Mutations in a minibinder designed against a thioredoxin family protein

A loop tryptophan, with its broad indole ring, was the most distinctive residue of the site on the target, a thioredoxin family protein. The rest of the site was mostly helical and mixed hydrophobic side chains with charged ones, many of them lysines. Nothing was measured: all structures and effects on binding were computed.

Target sequence: MNLNQWFEKGINPDTYIESMEKHKENLLYIYDHFELPNDQTFFSSVVKKKLRIIILTEDWCGDAMLNIPILLRIADTTDMEVRMLLRDNNLELMDNYLTNGKSRSIPIFIFIDEQGEEIAKWGPRSSTLQSFVDQSQAKLPPKDAKDYKDKWKEMIFFMTKSYRDHTPFWNDVYLSLKETIQAATK

Starting binder, 68 residues: MTFSLFMKIMPKVKNKNPSKEEFKALLIQIAKENGLDGDDGKELIDWGMEDYDFFMKGDDDDDDDFEL

Here is the predicted structure of the unmutated complex.
């Protein structure tokens, strides 16, 4: 599938961030405070590839809140142009990027070459963040329990705060993205 | 800090029904009781002071957070 038309449909990151109603402050906090590693060999190698990125996202998504700012910091340093597509307005594209062949999980980062061909995809989480989510979810009561909704809210509060404040997660996301990009540009 | 430990702490705070002024001292004591020194203790205290209403009242609004 050639992705140039999808890329051109997307909005730029500044417009997406300006339009956010949820998680905007936290996304900007992570963007502003993430200490980008001094990784000049990696950055230089990516600049030469002239990649672009399509992001499937929605502002209510906590994983998007965490992962997008770290990707944007990489993209800024490597000259990769980024375009954002809202998942719920672009289900035709989303359904080509299902997690485990089933779920419309976001964010999804689609790396494309100059010809508009996909060379890599990443998302919705690193393996470390997936384990964190799985361990937290395992502590929820059954979905039909009286307190399920309250425990779900507690879990989401805890995860949102952890994503914003636990900076080892930020570094893990960076390394996971780097690994994916390096494997695709080898 | 893990979600399991966070869930153990929430009822302890709610059961004391602290005023906002009492709340910080209670969080400091609960962090100490659970061996949360350093960054984890600071995070718990900061989260509580940032969102006292969440810790004490909860909220029915589901769209503050991400879906899984």

In the starting model, the binder's first and third helices lay against the target's F157, F158 and their neighbours, while its acidic tail ran past several target lysines to the tryptophan, W60. Each variant was made from the baseline, meaning the best design up to that point, and compared with it.

For S4E, F54W, D62I and F66I together, the prediction was that binding went down. In the baseline, binder S4 had touched target K139, F54 had rested on target E154 and F157, D62 had paired with target K149, and F66 had covered target C61, G62 and I156. The variant could not be placed reliably, so no contact explained the loss, and the starting design was retained.

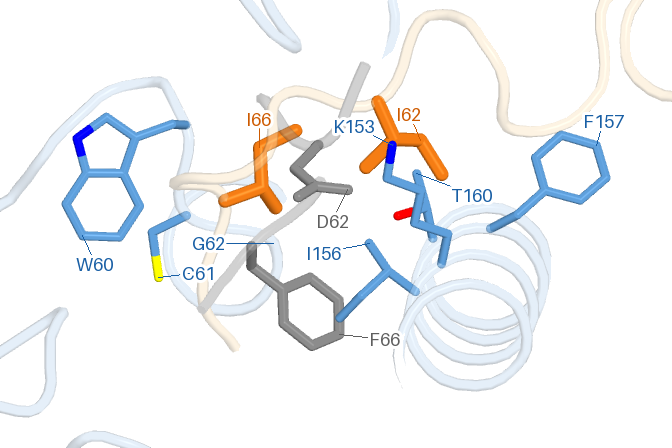
Binder mutations F66I and D62I, with old side chains in gray and new ones in orange, near target W60, C61, G62, K153 and I156 in blue. Dashes in these pictures mark polar contacts in a single prediction; the discussion ignores those that don't recur across predictions.

The sequence containing F66L was predicted to bind more tightly. In the binder's tail, leucine kept the contact with target I156 and exchanged target C61 and G62 for K22, H23 and W60. Binder E67 gained a hydrogen bond between its backbone and that of target W60, and binder F3 reached target L140. A smaller hydrophobic side chain may have let the tail settle closer to the tryptophan. This variant became the baseline.

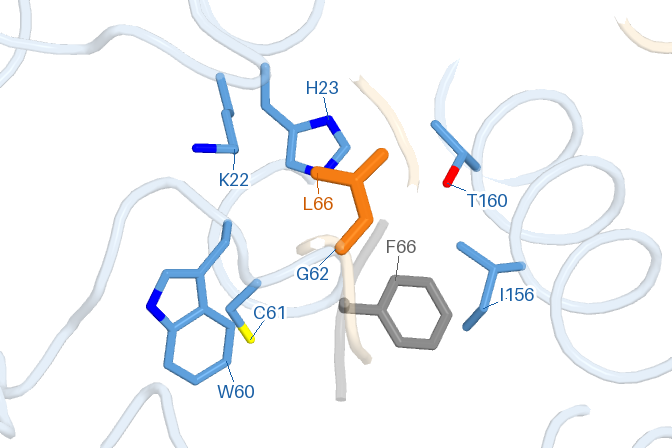
Binder mutation F66L among target K22, H23, W60, C61, G62 and I156.

The variant with F3L, F6V, F54W and D59P showed better predicted binding. In the binder's first helix, L3 held on to target S136, K139, M155 and F158 but gave up L140 and E154, while V6 kept target F158 and released F157. In the third helix, position 54 moved from target K153, E154 and F157 to F157, F158 and K161. Binder P59 lay against target K153 and F157, where the loop aspartate had found no lasting partner. Smaller side chains in one helix may have made room for tryptophan from the other, although no mutation was isolated. All four were carried forward.

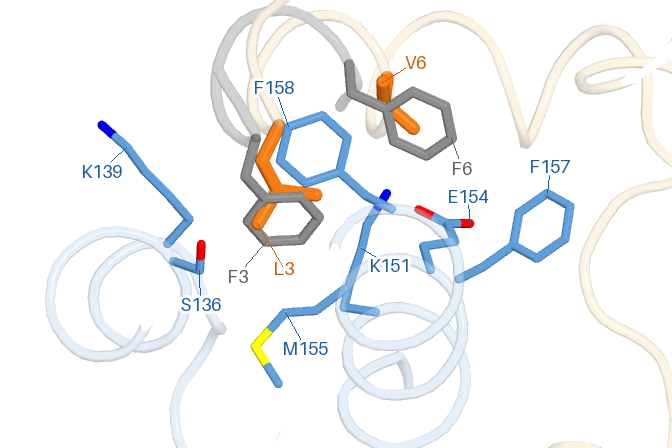
Binder mutations F3L and F6V beside target S136, K139, M155, F157 and F158.

In silico, the affinity of the variant with S4E, M7F and L66I improved over the baseline. In the first helix, E4 leaned on target K139, which serine had only grazed. F7 lost methionine's backbone hydrogen bond to target K151 but spread across target K139, K151 and E154, whose carbon stems can support an aromatic ring. In the tail, I66 left target K22 and H23, kept W60 and I156, and made a backbone hydrogen bond to target W152. These gains apparently outweighed the loss of salt bridges from binder D64 and D65 and of binder E67's backbone bond. The three mutations entered the baseline together, with their separate shares unknown.

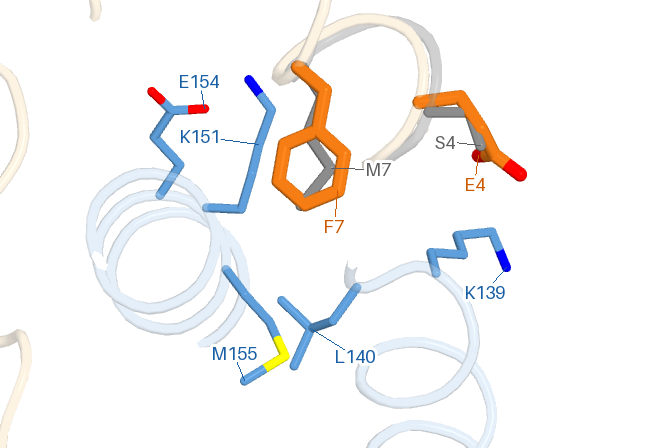
Binder mutations M7F and S4E near target K139, L140, K151 and E154.

Carrying E67S, the binder was greatly impaired in predicted binding. This tail residue still touched target W60, but serine could not replace glutamate's salt bridge to target R87. The binder shifted, and its I66 lost hold of target W60 and W152. The charge pair probably helped to anchor the end of the tail, and the baseline kept E67.

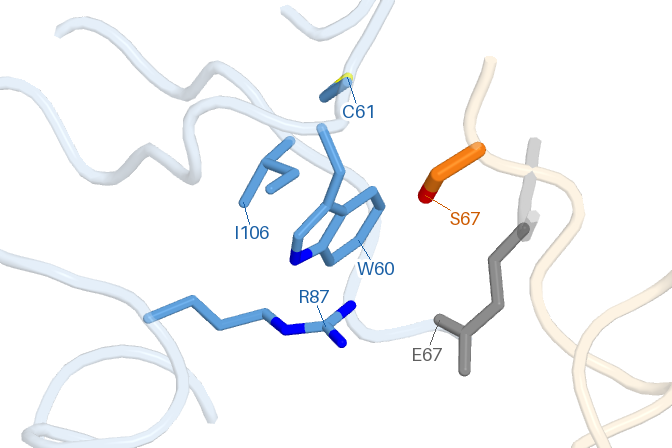
Binder mutation E67S with target W60, C61, R87 and I106.

For N15G, D61E and D62I, the computed call was that binding stayed about level. Binder loop position 15 had no stable target partner before or after, and position 61 lost only a glancing contact with target K153. I62 traded a salt bridge with target K22 for packing against target K153 and I156 and a backbone hydrogen bond to K153. Binder D64 also paired with that lysine, while binder I66 let go of target W152 and I156. Gains and losses may have cancelled, and the variant was not adopted.

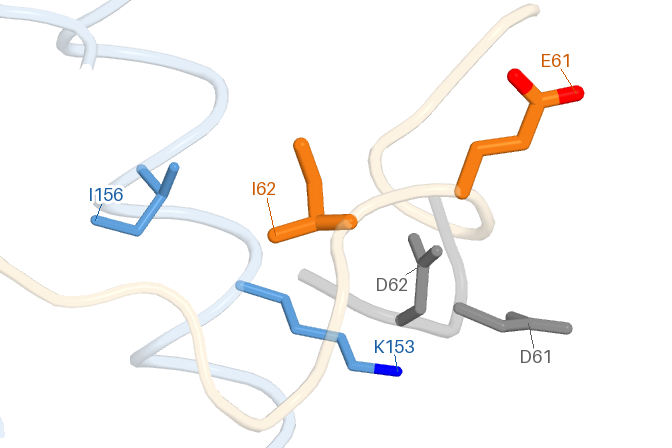
Binder mutations D62I and D61E near target K153 and I156, with the old binder superimposed on the new pose.

The sequence containing K14H, D60Q, D63W and E67I bound far more loosely in the model. These loop mutations removed the salt bridges from binder K14, D63 and E67 to target D150, K22 and R87, respectively, while binder position 60 remained marginal. Binder W63 found target I156 and F157, I67 stayed on target W60, and D64 paired with target K149 and K153, but this evidently did not compensate. Given the E67S result, losing the glutamate probably contributed. The baseline stood.

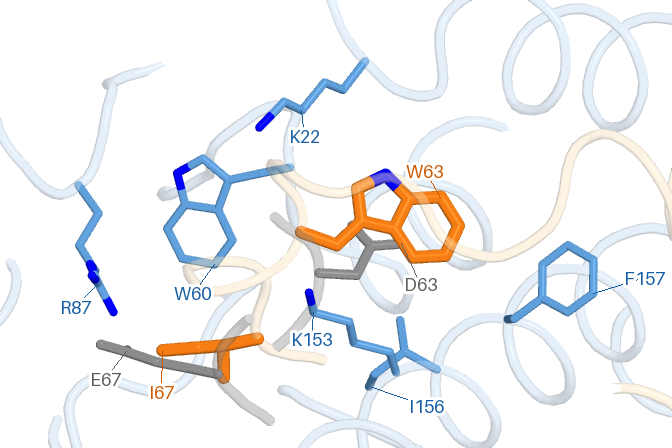
Binder mutations D63W and E67I among target K22, W60, R87, I156 and F157.

The variant with V6N, M10K, W54Y and G58S showed much poorer predicted binding and was set aside. In the baseline, binder V6, M10 and W54 had together covered target F157 and F158, with binder G58 at the fringe. No dependable complex emerged, but more polar side chains would be expected to suit those phenyl rings less well.

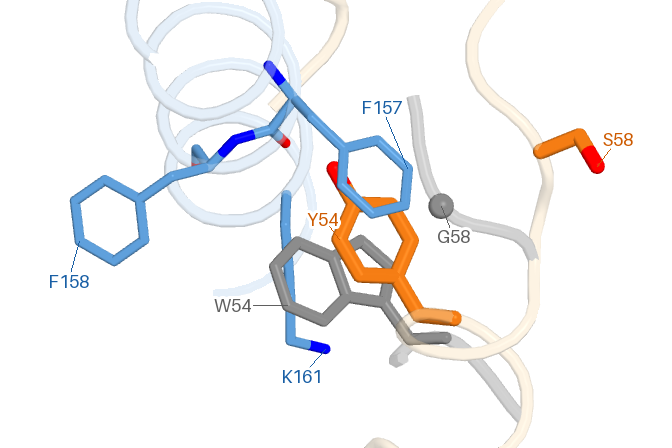
Binder mutations W54Y and G58S near target F157, F158 and K161, with the variant superimposed on the earlier pose.

In silico, the affinity of the K24R variant was on par with the baseline. Neither lysine nor arginine at this position in the binder's second helix engaged the target steadily, and the charge was conserved. A new contact between binder D63 and target I156 brought no evident benefit, and the mutation was not kept.

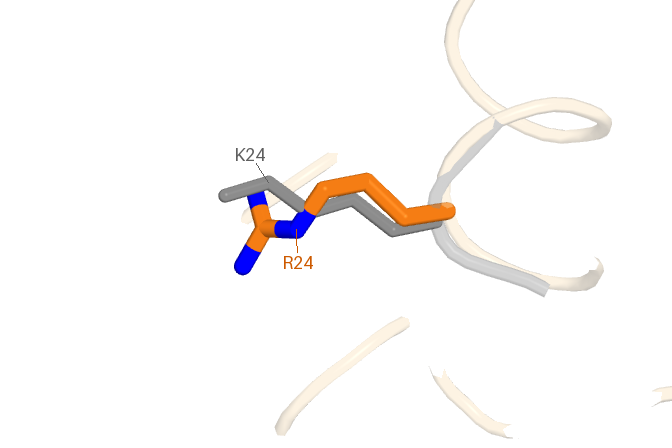
Binder mutation K24R, with no target residue close enough to be drawn.

With M10K, the binder was severely impaired in modelled binding. Lysine lay against target E154 and F157 just as methionine had in the first helix, but formed no salt bridge with the glutamate. Although binder M1, V6 and P11 gained contacts, W54 lost target F158 and I66 lost its hydrogen bond to target W152. Placing a charge beside the aromatic patch may have been costly, and methionine was retained.

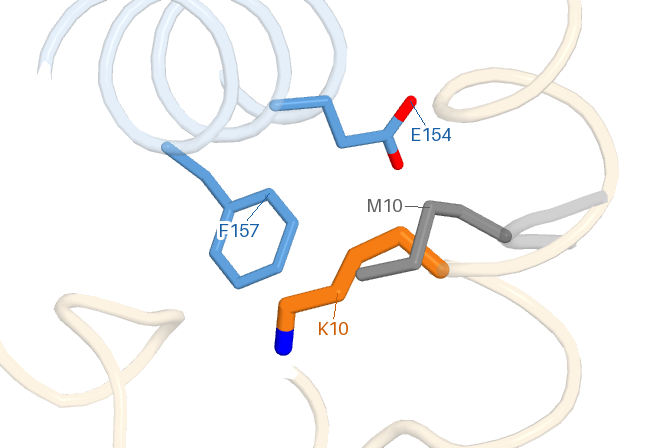
Binder mutation M10K against target E154 and F157.

For D62I alone, predicted binding was sharply down. The tail again gave up a salt bridge to target K22 for packing against target K153 and I156, and binder I66 again lost its bond to target W152. The same mutation had been tolerated alongside N15G and D61E, so the aspartate was not indispensable. That variant's additional polar bonds to target K153, not gained here, may have made the difference. The baseline kept D62.

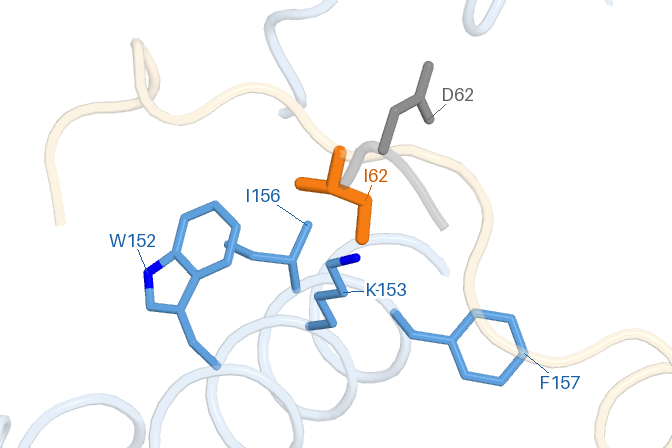
Binder mutation D62I near target W152, K153, I156 and F157, with the old binder superimposed on the new pose.

The sequence containing G48S, W54Y, I66L and E67S was predicted to bind more loosely. In the binder's third helix, position 48 remained without a partner, while Y54 hydrogen-bonded to the backbone of target F157 and kept K161 but no longer reached F158. In the tail, L66 lost target W152 and I156 and only brushed W60, and S67 exchanged target W60 and R87 for C61 and a backbone hydrogen bond to R125. The new bonds may explain why the decline was milder than with E67S alone. None of these mutations was kept.

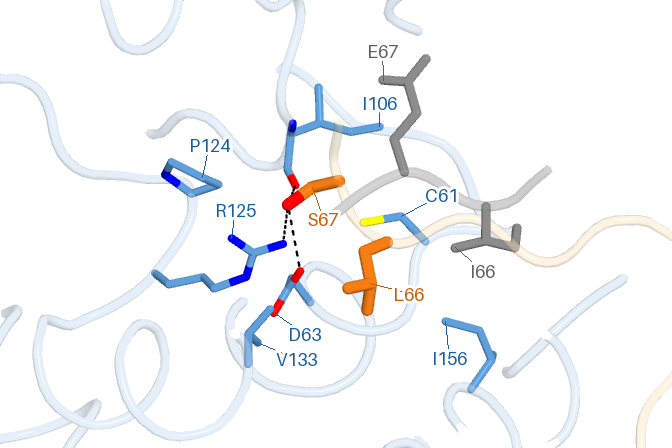
Binder mutations E67S and I66L near target C61, I106, R125 and I156, with the old binder superimposed on the new pose.

The variant with M10K, W47F, I66L and E67S showed much poorer computed binding. The binder sat differently on the target, and position 47 in its third helix, previously unengaged, now met target N26, F157, T160, K161 and R164. Binder K10 left target E154 and F157, L66 moved from target W60 and I156 to lie against W152 and bond with R125, and S67 touched target W60 without the bridge to R87. Since M10K and E67S had each been damaging alone, the result said little about W47F. The baseline was unchanged.

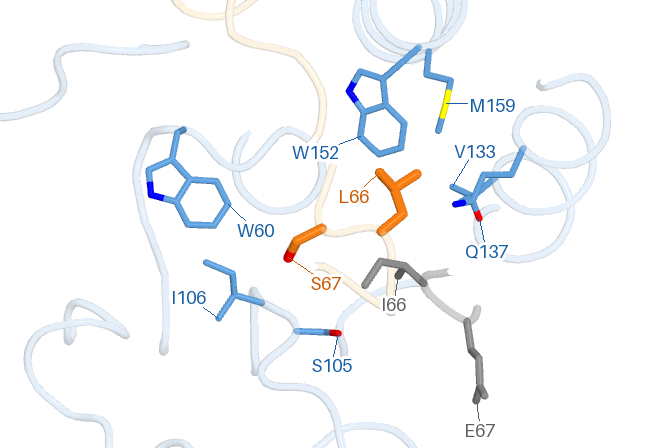
Binder mutations I66L and E67S near target W60, S105, I106 and W152, with the old binder superimposed on the new pose.

In silico, the affinity of the F7Q variant fell far below the baseline. Glutamine in the first helix made a hydrogen bond to the backbone of target K139, but the ring's packing across target K139, K151 and E154 was gone. Despite its charges, this patch appeared to prefer a broad nonpolar partner, and F7 stayed.

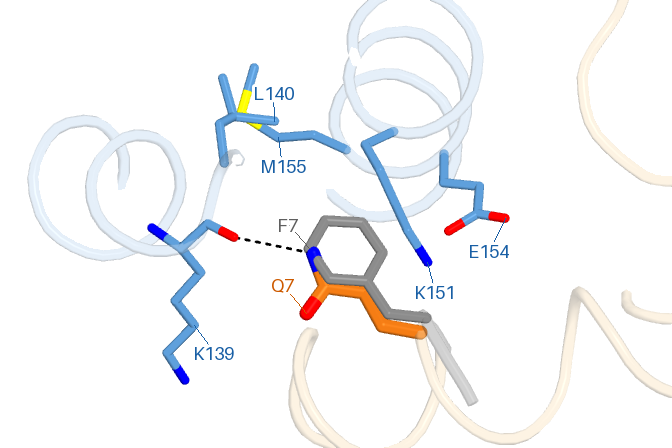
Binder mutation F7Q among target K139, L140, K151 and E154.

Carrying E4W, the binder was heavily impaired in predicted binding. Glutamate in the first helix had rested against target K139, an oppositely charged neighbour. Tryptophan removed that charge and added bulk, but without a trustworthy model of the complex the cause remained uncertain. The mutation was dropped.

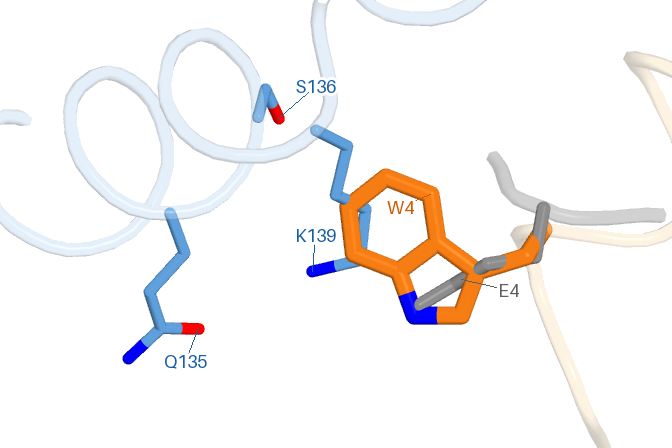
Binder mutation E4W near target Q135, S136 and K139, with the variant superimposed on the earlier pose.

For F7L, D51A, W54F and E67D, the prediction was a steep fall in binding, and the baseline was retained. Each mutation shrank an interface side chain: binder F7 and W54 had provided broad packing, while D51 and E67 had paired with target K161 and R87. Lost reach and the missing charge at position 51 were plausible causes, but the variant's placement was too uncertain to tell.

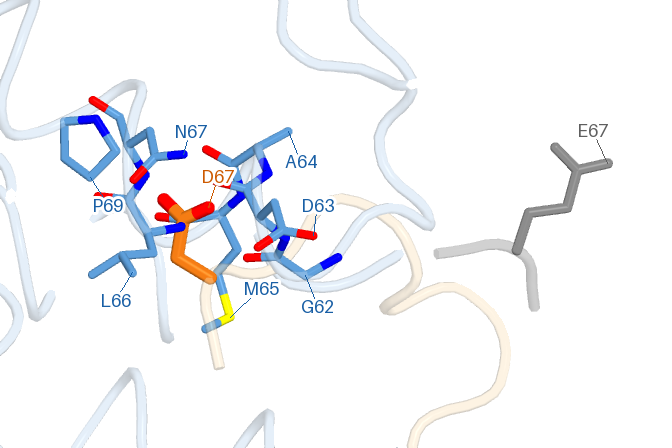
Binder mutation E67D near target G62, D63, A64 and M65, with the variant superimposed on the earlier pose.

The best design overall carried F3L, S4E, F6V, M7F, F54W, D59P and F66I. It had a confidently modelled interface and was predicted to bind far better than the start. Three of its mutations had also appeared in the unsuccessful first variant, so a poor combination did not rule out its members.

Final binder sequence: MTLELVFKIMPKVKNKNPSKEEFKALLIQIAKENGLDGDDGKELIDWGMEDYDWFMKGPDDDDDDIEL

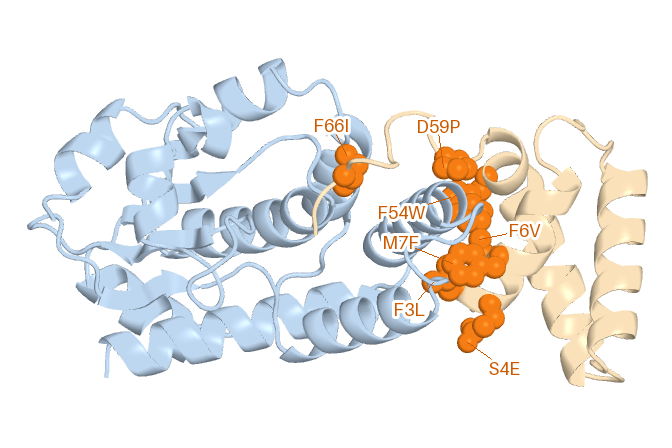
The final complex, with the target in pale blue, the binder in pale orange and side chains that differ from the start as orange spheres.

Taken together, the predictions favoured a nonpolar face over target M155, F157 and F158, built from the binder's modest-sized L3 and V6, uncharged M10, large W54 and loop P59. Beside it, they favoured an aromatic ring at binder position 7 across target K139, K151 and E154, with acidic binder residues at 4 and 51 facing target K139 and K161. In the tail, the preferred design set branched hydrophobic residues at 66 and 68 against target W60, W152 and I156, glutamate at 67 against target R87, and aspartates at 62 and 63 against target K22. The predictions argued against lysine at binder position 10, glutamine at 7, tryptophan at 4 and replacing the glutamate at 67, and gave no reason to trade the tail's salt bridges to target K22 for hydrophobic side chains at 62 or 63.